The target was an ATP-binding protein from Actinomycetes, and the sequence used may be only one domain of it. In this account, every structure and every statement about binding was computed, not observed.

Target sequence: MDIRIGVQNVAREVALETDASADEVTAQVTEALQNKSLLRLTGAKGETVLIPAEIIGYVELGKETSRPVGFAAGH

The site on the target combined a helical stretch from D23 to Q34, a strand from G57 to L61, and loop residues including K63, T65, R67 and the run from V69 to G74. It offered greasy surface (A27, V29, L33, F71), charged side chains (D23, E60, K63, R67) and exposed strand backbone.

The binder was a 93-residue miniprotein.

Starting binder sequence: QELFDEKFFNGVRAYPLFASSPKLRRAAKEFVRAAKKMSPGYSYVLEFDKDDSNGEPYIILYLYKDGKPVFALSQFFDKNGEPLRLRIEPYDQ

Co-folded model of the target and the binder:
């Protein structure tokens, strides 16, 4: 699944691909926003992205390898 | 409690695609239900709209904690009700 992150005052989006589900990534992002903490995401290629919640402009989940991106209850 | 009861649709501007498509309404209900399950203790405001550039229907859930906005979740769909992409934004940040 593709993740694109807009960071305040940074013109280029941070992009990574993840094996995590949309539910898992959304939970991590919303927790970071609620607590004003550090967002930590691990990409499928083993990369680690660390972004303070205060500078996140948006997070967009664009594509999953097996189905379209969206919430699925209970998955 | 059911997230998409009659009050919900009566209290929101009916968008023709959502009103005419049971599959799209079902997908939107699942999105809101999942979002509220992940965000216990939040209140929310819902908005239905369509992307001006490509006609994709989407739903925005603005989430509030203690009466203050925290973030918004937007689910975009194709016209058949399949989810396309999910967007998360800080709200009032």
């Amino acid at each position: 699944m593709d993740i694109r992150i807009g960071v305040q005052n940074v013109a280029r989006e941070v992009a990574l691909e993840t094996d995590a589900s949309a539910d898992e990534v959304t939970a991590q992002v919303t927790e970071a926003l609620q607590n004003k903490s550090l967002l930590r995401l691990t990409g499928a290629k083993g990369e680690t992205v660390l972004i303070p919640a205060e500078i996140i402009g948006y997070v967009e989940l664009g594509k999953e390898t097996s189905r379209p991106v969206g919430f699925a209850a209970g998955h | 409690q059911e997230l998409f009861d009659e009050k919900f649709f009566n209290g929101v501007r009916a968008y023709p695609l959502f009103a005419s498509s049971p599959k799209l309404r079902r997908a939107a209900k699942e999105f809101v239900r999942a979002a509220k399950k992940m965000s216990p203790g939040y209140s929310y405001v819902l908005e239905f709209d369509k992307d001006d550039s490509n006609g994709e229907p989407y739903i925005i859930l603005y989430l509030y904690k203690d009466g203050k906005p925290v973030f918004a979740l937007s689910q975009f769909f194709d016209k058949n009700g399949e989810p396309l992409r999910l967007r998360i934004e800080p709200y009032d940040q």

In the starting model, binder strand 4 lay along the target strand: L86 and I88 made backbone hydrogen bonds with target L61 and V59, and R87 formed a salt bridge with target E60. Binder helix 3 placed F31, A34, A35 and M38 against target F71, while binder F71 and L73, on strand 3, met T30, L33 and F71 of the target. This design was the first incumbent.

The first variant carried two mutations on strand 4, L to Q at position 84 and I to Y at position 88. Its predicted grip on the target was far looser than before, and the incumbent stayed. I88 had packed on target T26 and V29, while L84 had only grazed L61, G62, P68 and V69. Neither new side chain could be placed dependably, so there were no new contacts to read. One inference is that a larger, more polar tyrosine suited the greasy spot at 88 poorly, but the two mutations were not separated.

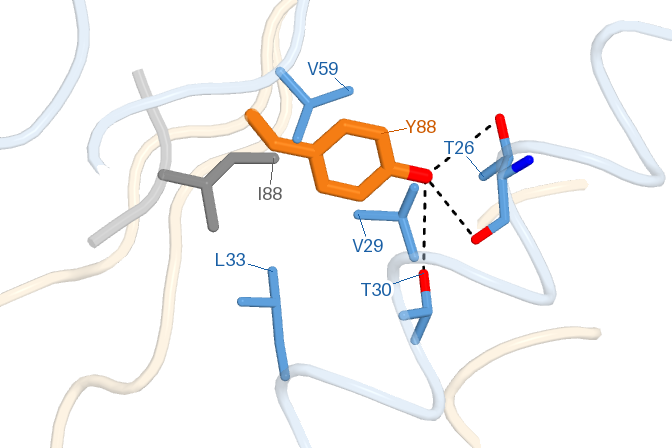
Binder mutation I to Y at position 88, old side chain gray and new one orange, with target residues T26, V29, T30, L33 and V59 in blue. Throughout, dashed lines are the polar contacts of just the one model drawn; the text counts only contacts that most of the models share.

The next variant paired Y to Q at position 42, in a loop, with L to Y at position 86, on strand 4. The predicted effect on binding was negative, so neither was kept. Y42 had packed on and hydrogen-bonded to target Q34; Q42 made only slight contact there. Y86 kept the backbone bond to target L61 and gained T26, but gave up F71. The pose shifted, and binder E56 and R85 picked up hydrogen bonds to target T65. These did not make up the predicted loss, perhaps because an aromatic contact at 42 and a greasy one at 86 had both been weakened.

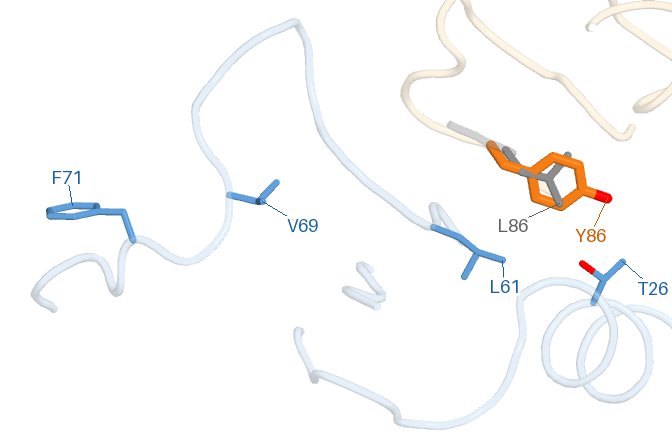
Binder mutation L to Y at position 86, with target residues T26, L61, V69 and F71.

Then came R to H at position 33, on helix 3, with L to K at position 84. Against the incumbent, this variant was predicted to bind about the same, and the incumbent was retained. Position 33 had no steady target contact before or after. K84 packed on target E64 and made a backbone hydrogen bond with V69, where leucine had only grazed its neighbors. Opposite charges make lysine beside glutamate reasonable, yet the prediction showed no net gain.

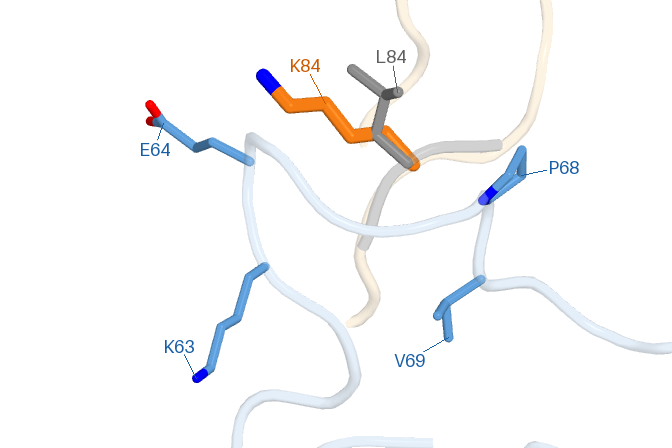
Binder mutation L to K at position 84, with target residues K63, E64, P68 and V69.

L to K at position 84 was tried again, this time with L to A at position 73, on strand 3. With this pair, the binder was expected to rank below the incumbent, which remained. L73 had packed on target F71; A73 reached nothing steadily. The pose shifted, and K84 now only grazed L61 and G62. Since the same lysine had been neutral in other company, the lost leucine contact was the likelier cause, though this was an inference across two different pairs.

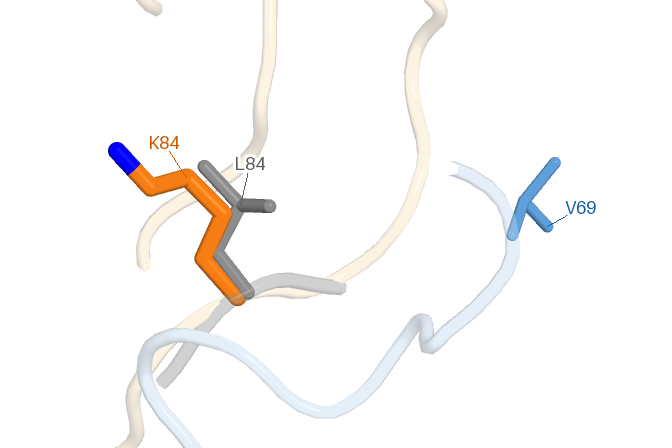
Binder mutation L to K at position 84, with target residue V69.

The following variant changed F to L at position 71, on strand 3, and I to E at position 88. What the pair did, basically, was reduce predicted binding by a large margin, and both were dropped. Binder F71 had packed on target T30 and L33, and I88 on T26 and V29. Neither replacement had a dependable placement. A negative charge put where isoleucine had met greasy side chains probably hurt, but the smaller leucine at 71 could have contributed too.

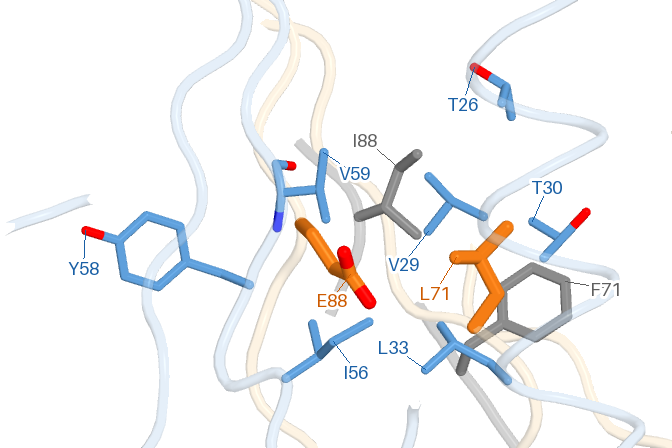
Binder mutations I to E at position 88 and F to L at position 71, laid onto the earlier design's pose, with target residues T26, V29, T30, L33, I56, Y58 and V59.

Next were F to Y at position 31, on helix 3, and Q to L at position 75, on strand 3. The variant's predicted grip was far looser than the incumbent's, so the incumbent stood. F31 had packed on target F71, and the side chain of Q75 had hydrogen-bonded to the backbone of target V69. Y31 and L75 held no steady contact at all. Leucine cannot replace a side-chain hydrogen bond, which probably explained part of the fall; the share due to position 31 was unresolved.

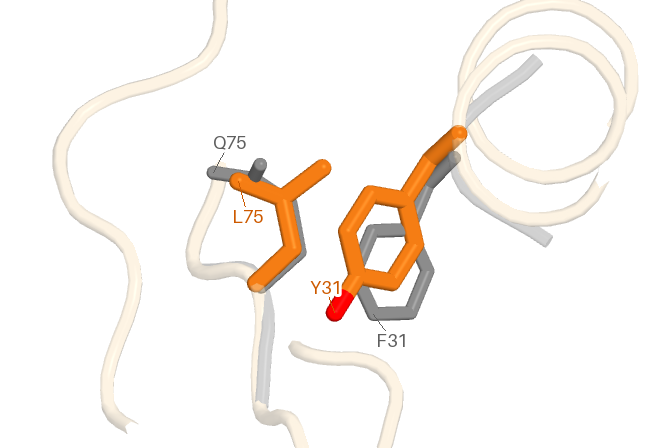
Binder mutations Q to L at position 75 and F to Y at position 31, with the old binder laid onto the new pose and no target residue close enough to be drawn.

Two strand 4 positions were then changed together, L to M at 86 and I to L at 88. The effect on predicted binding was negative, and neither mutation was carried forward. Both backbone hydrogen bonds, to target L61 and V59, survived. M86 lost the contact with target F71, and L88 exchanged T26 for V59 while keeping V29. All the side chains involved were greasy, so the difference probably lay in shape and fit.

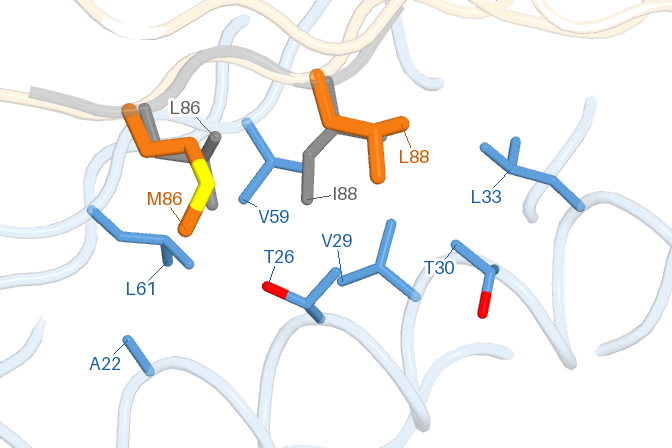
Binder mutations I to L at position 88 and L to M at position 86, with target residues A22, T26, V29, T30, L33, V59 and L61.

The next pair was F to Y at position 71 and P to A at position 90, on strand 4. Between this variant and the incumbent, the variant was predicted to bind tighter, and it became the new incumbent with both mutations. Y71 kept the packing on target T30 and L33 and added packing and a hydrogen bond to Q34. A90 gave up the contact with I56 but gained a backbone hydrogen bond with G57. Tyrosine's hydroxyl and the backbone N–H that proline lacks offered plausible reasons, though the pair left their shares unknown. The backbone of M38 also gained a hydrogen bond to Q34.

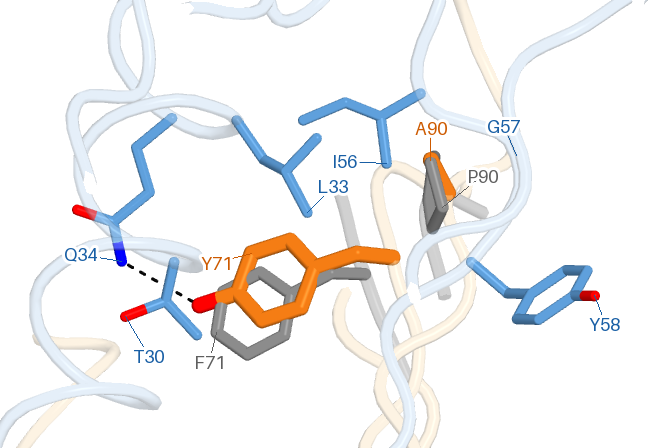
Binder mutations F to Y at position 71 and P to A at position 90, with target residues T30, L33, Q34, I56, G57 and Y58.

On that background, F to Y at position 31 was combined with L to W at position 84. With both, the binder was predicted to rank far below the incumbent, which was kept. Y31 still packed on target F71, and W84 gained a backbone hydrogen bond with V69. Elsewhere, the M38 backbone bond to Q34 and the packing of Y71 on Q34 disappeared. Those losses pointed the right way, but they did not clearly account for so large a drop.

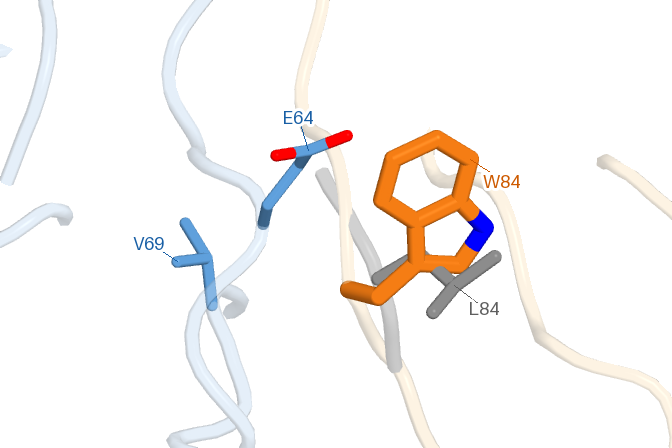
Binder mutation L to W at position 84, with target residues E64 and V69.

Strand 4 was changed again, L to P at position 86 and I to V at position 88. What this did, basically, was reduce predicted binding, and by a lot; the incumbent remained. L86 and I88 had both held backbone hydrogen bonds to the target strand, but neither replacement could be placed with confidence. Proline lacks a backbone N–H and often disrupts strands, so it was the likelier culprit. The effect of valine alone stayed unknown.

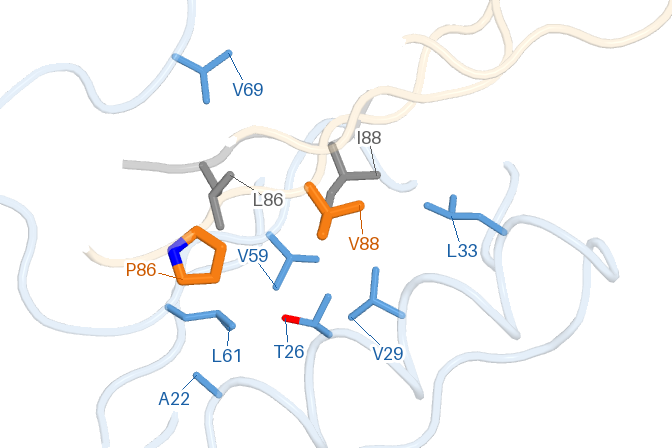
Binder mutations I to V at position 88 and L to P at position 86, with target residues A22, T26, V29, L33, V59, L61 and V69.

On helix 3, F to M at position 31 was paired with A to V at position 34. The variant's grip was predicted to be about as tight as before, and the incumbent was not replaced. Both new side chains still packed on target F71, as the old ones had, so one greasy group seemed able to stand in for another here. Around them, S39 and Y42 gained hydrogen bonds to target Q34 while Y71 lost its own.

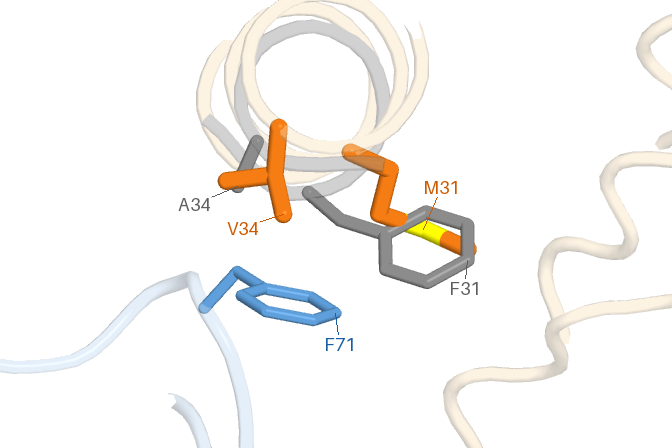
Binder mutations F to M at position 31 and A to V at position 34, with target residue F71.

The next variant joined S to F at position 53, in a loop, with S to G at position 74, on strand 3. The predicted effect on binding was positive, and both mutations went into a new incumbent. Neither serine had touched the target steadily. F53 packed on target R67, a reasonable partnership between an aromatic ring and a positive charge, while G74 only brushed F71. The pose also shifted, bringing I60 and Y62 of the binder onto target F71, and Y62 onto A72 as well. The credit could not be divided.

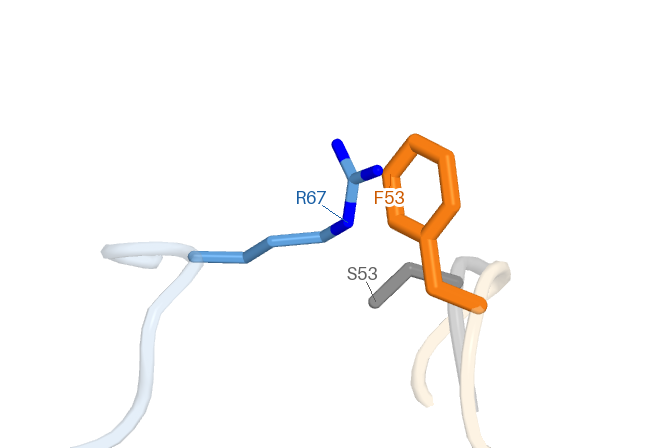
Binder mutation S to F at position 53, with the old binder laid onto the new pose and target residue R67.

Two positions away from the interface followed: E to R at position 47, on strand 1, and K to R at position 68, on strand 3. Variant and incumbent were predicted to bind about equally, so the incumbent stayed. None of these side chains, old or new, held a steady target contact, which fits the flat result. Y62 did lose its packing on F71 and A72, and D92 its hydrogen bond to target Q8; why that cost nothing in the prediction was unclear.

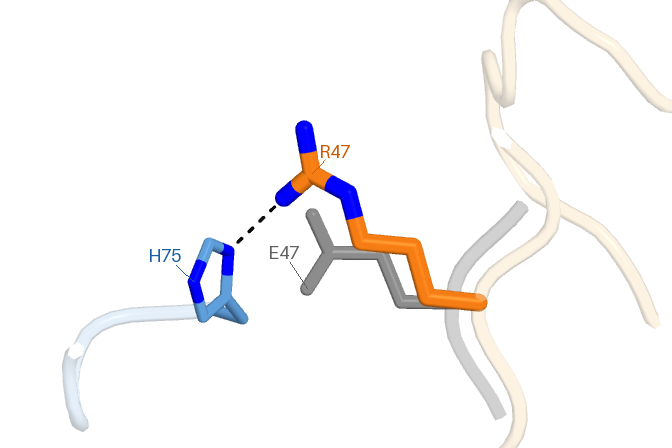
Binder mutation E to R at position 47, with target residue H75.

R to Y at position 87 and A to S at position 90, both on strand 4, came next. With them, the binder was expected to rank far below the incumbent, and neither was adopted. R87 had formed a salt bridge with target E60 and a side-chain hydrogen bond to the backbone of V69. Y87 still packed on Y58, E60 and F71, but both of those polar links were gone. S90 kept its backbone bond to G57 and lost only the I56 contact. The missing positive charge at 87 was the most plausible reason.

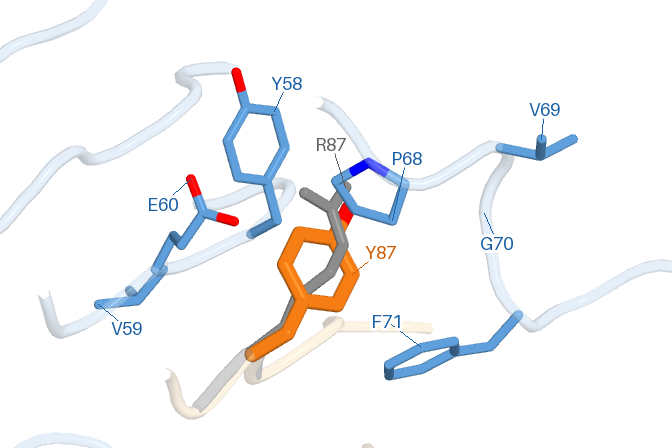
Binder mutation R to Y at position 87, with target residues Y58, V59, E60, P68, V69, G70 and F71.

A loop change, L to I at position 3, was then tested with Y to F at position 62, on strand 2. What the pair did, basically, was leave predicted binding about as it was, so the incumbent was unchanged. Position 3 touched nothing steadily in either form. F62 kept the packing on target F71, A72 and A73 and added H75, which suggested that the ring mattered more than the hydroxyl. R87 lost its links to V69, without a visible predicted penalty.

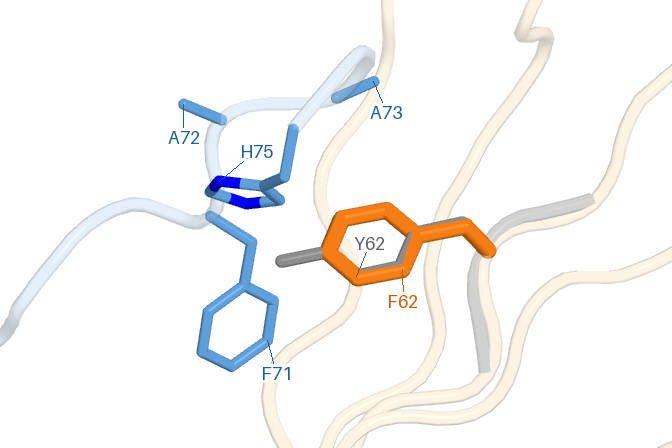
Binder mutation Y to F at position 62, with target residues F71, A72, A73 and H75.

The last variant combined Y to F at position 58, on strand 2, with I to L at position 88. Its predicted grip was looser than the incumbent's, and neither mutation was kept. Y58 had packed on target F71, but F58 made no steady contact. L88 kept the backbone bond to V59 and the packing on V29, gained L33, and lost its packing on T26 and V59. Y62 also let go of F71, A72 and A73. The broad loss of contact fitted the weaker prediction, without showing which mutation began it.

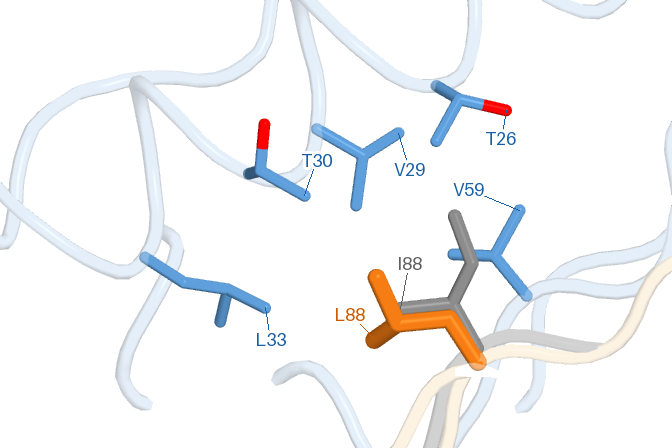
Binder mutation I to L at position 88, with target residues T26, V29, T30, L33 and V59.

The overall best was therefore the incumbent carrying F to Y at position 71, P to A at 90, S to F at 53 and S to G at 74. It was predicted to bind far better than the starting design.

Final binder sequence: QELFDEKFFNGVRAYPLFASSPKLRRAAKEFVRAAKKMSPGYSYVLEFDKDDFNGEPYIILYLYKDGKPVYALGQFFDKNGEPLRLRIEAYDQ

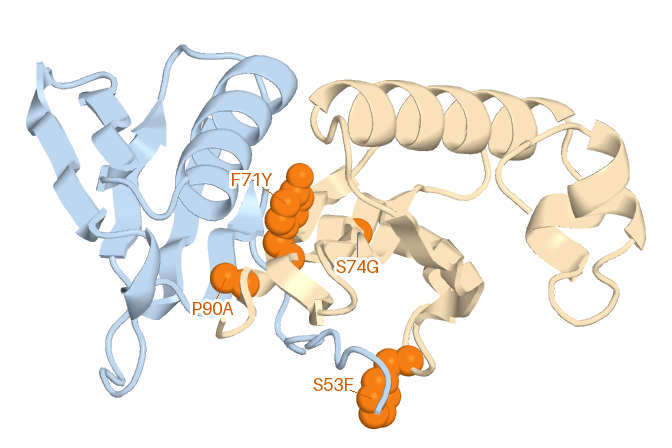
The whole final complex, target pale blue and binder pale orange, with the side chains that differ from the start as orange spheres.

Taken together, the predictions favored a binder whose strand 4 runs along the target's 57–61 strand. Position 88 favored isoleucine against T26, V29 and V59: tyrosine, glutamate, leucine and valine all appeared in weaker variants, though always beside another mutation. Position 86 favored leucine over tyrosine, methionine or proline, with the same caution. Position 87 favored arginine, which can pair with E60, and alanine at 90 allowed a backbone bond to G57 that the starting proline had not made.

On strand 3, tyrosine at 71 suited T30, L33 and Q34, and leucine at 73 seemed worth keeping. Around the target's F71, the predictions favored greasy or aromatic side chains: phenylalanine or methionine at 31, and tyrosine or phenylalanine at 62. Tyrosine at 31 appeared in two much weaker variants, never alone. An aromatic at 53 could meet R67. Position 84 tolerated lysine in one pairing, so it looked less demanding.

The main things to avoid were a negative charge at the greasy 88 site, proline within the pairing strand, and loss of the positive charge facing E60. Changes at positions that never touched the target mattered little in the predictions.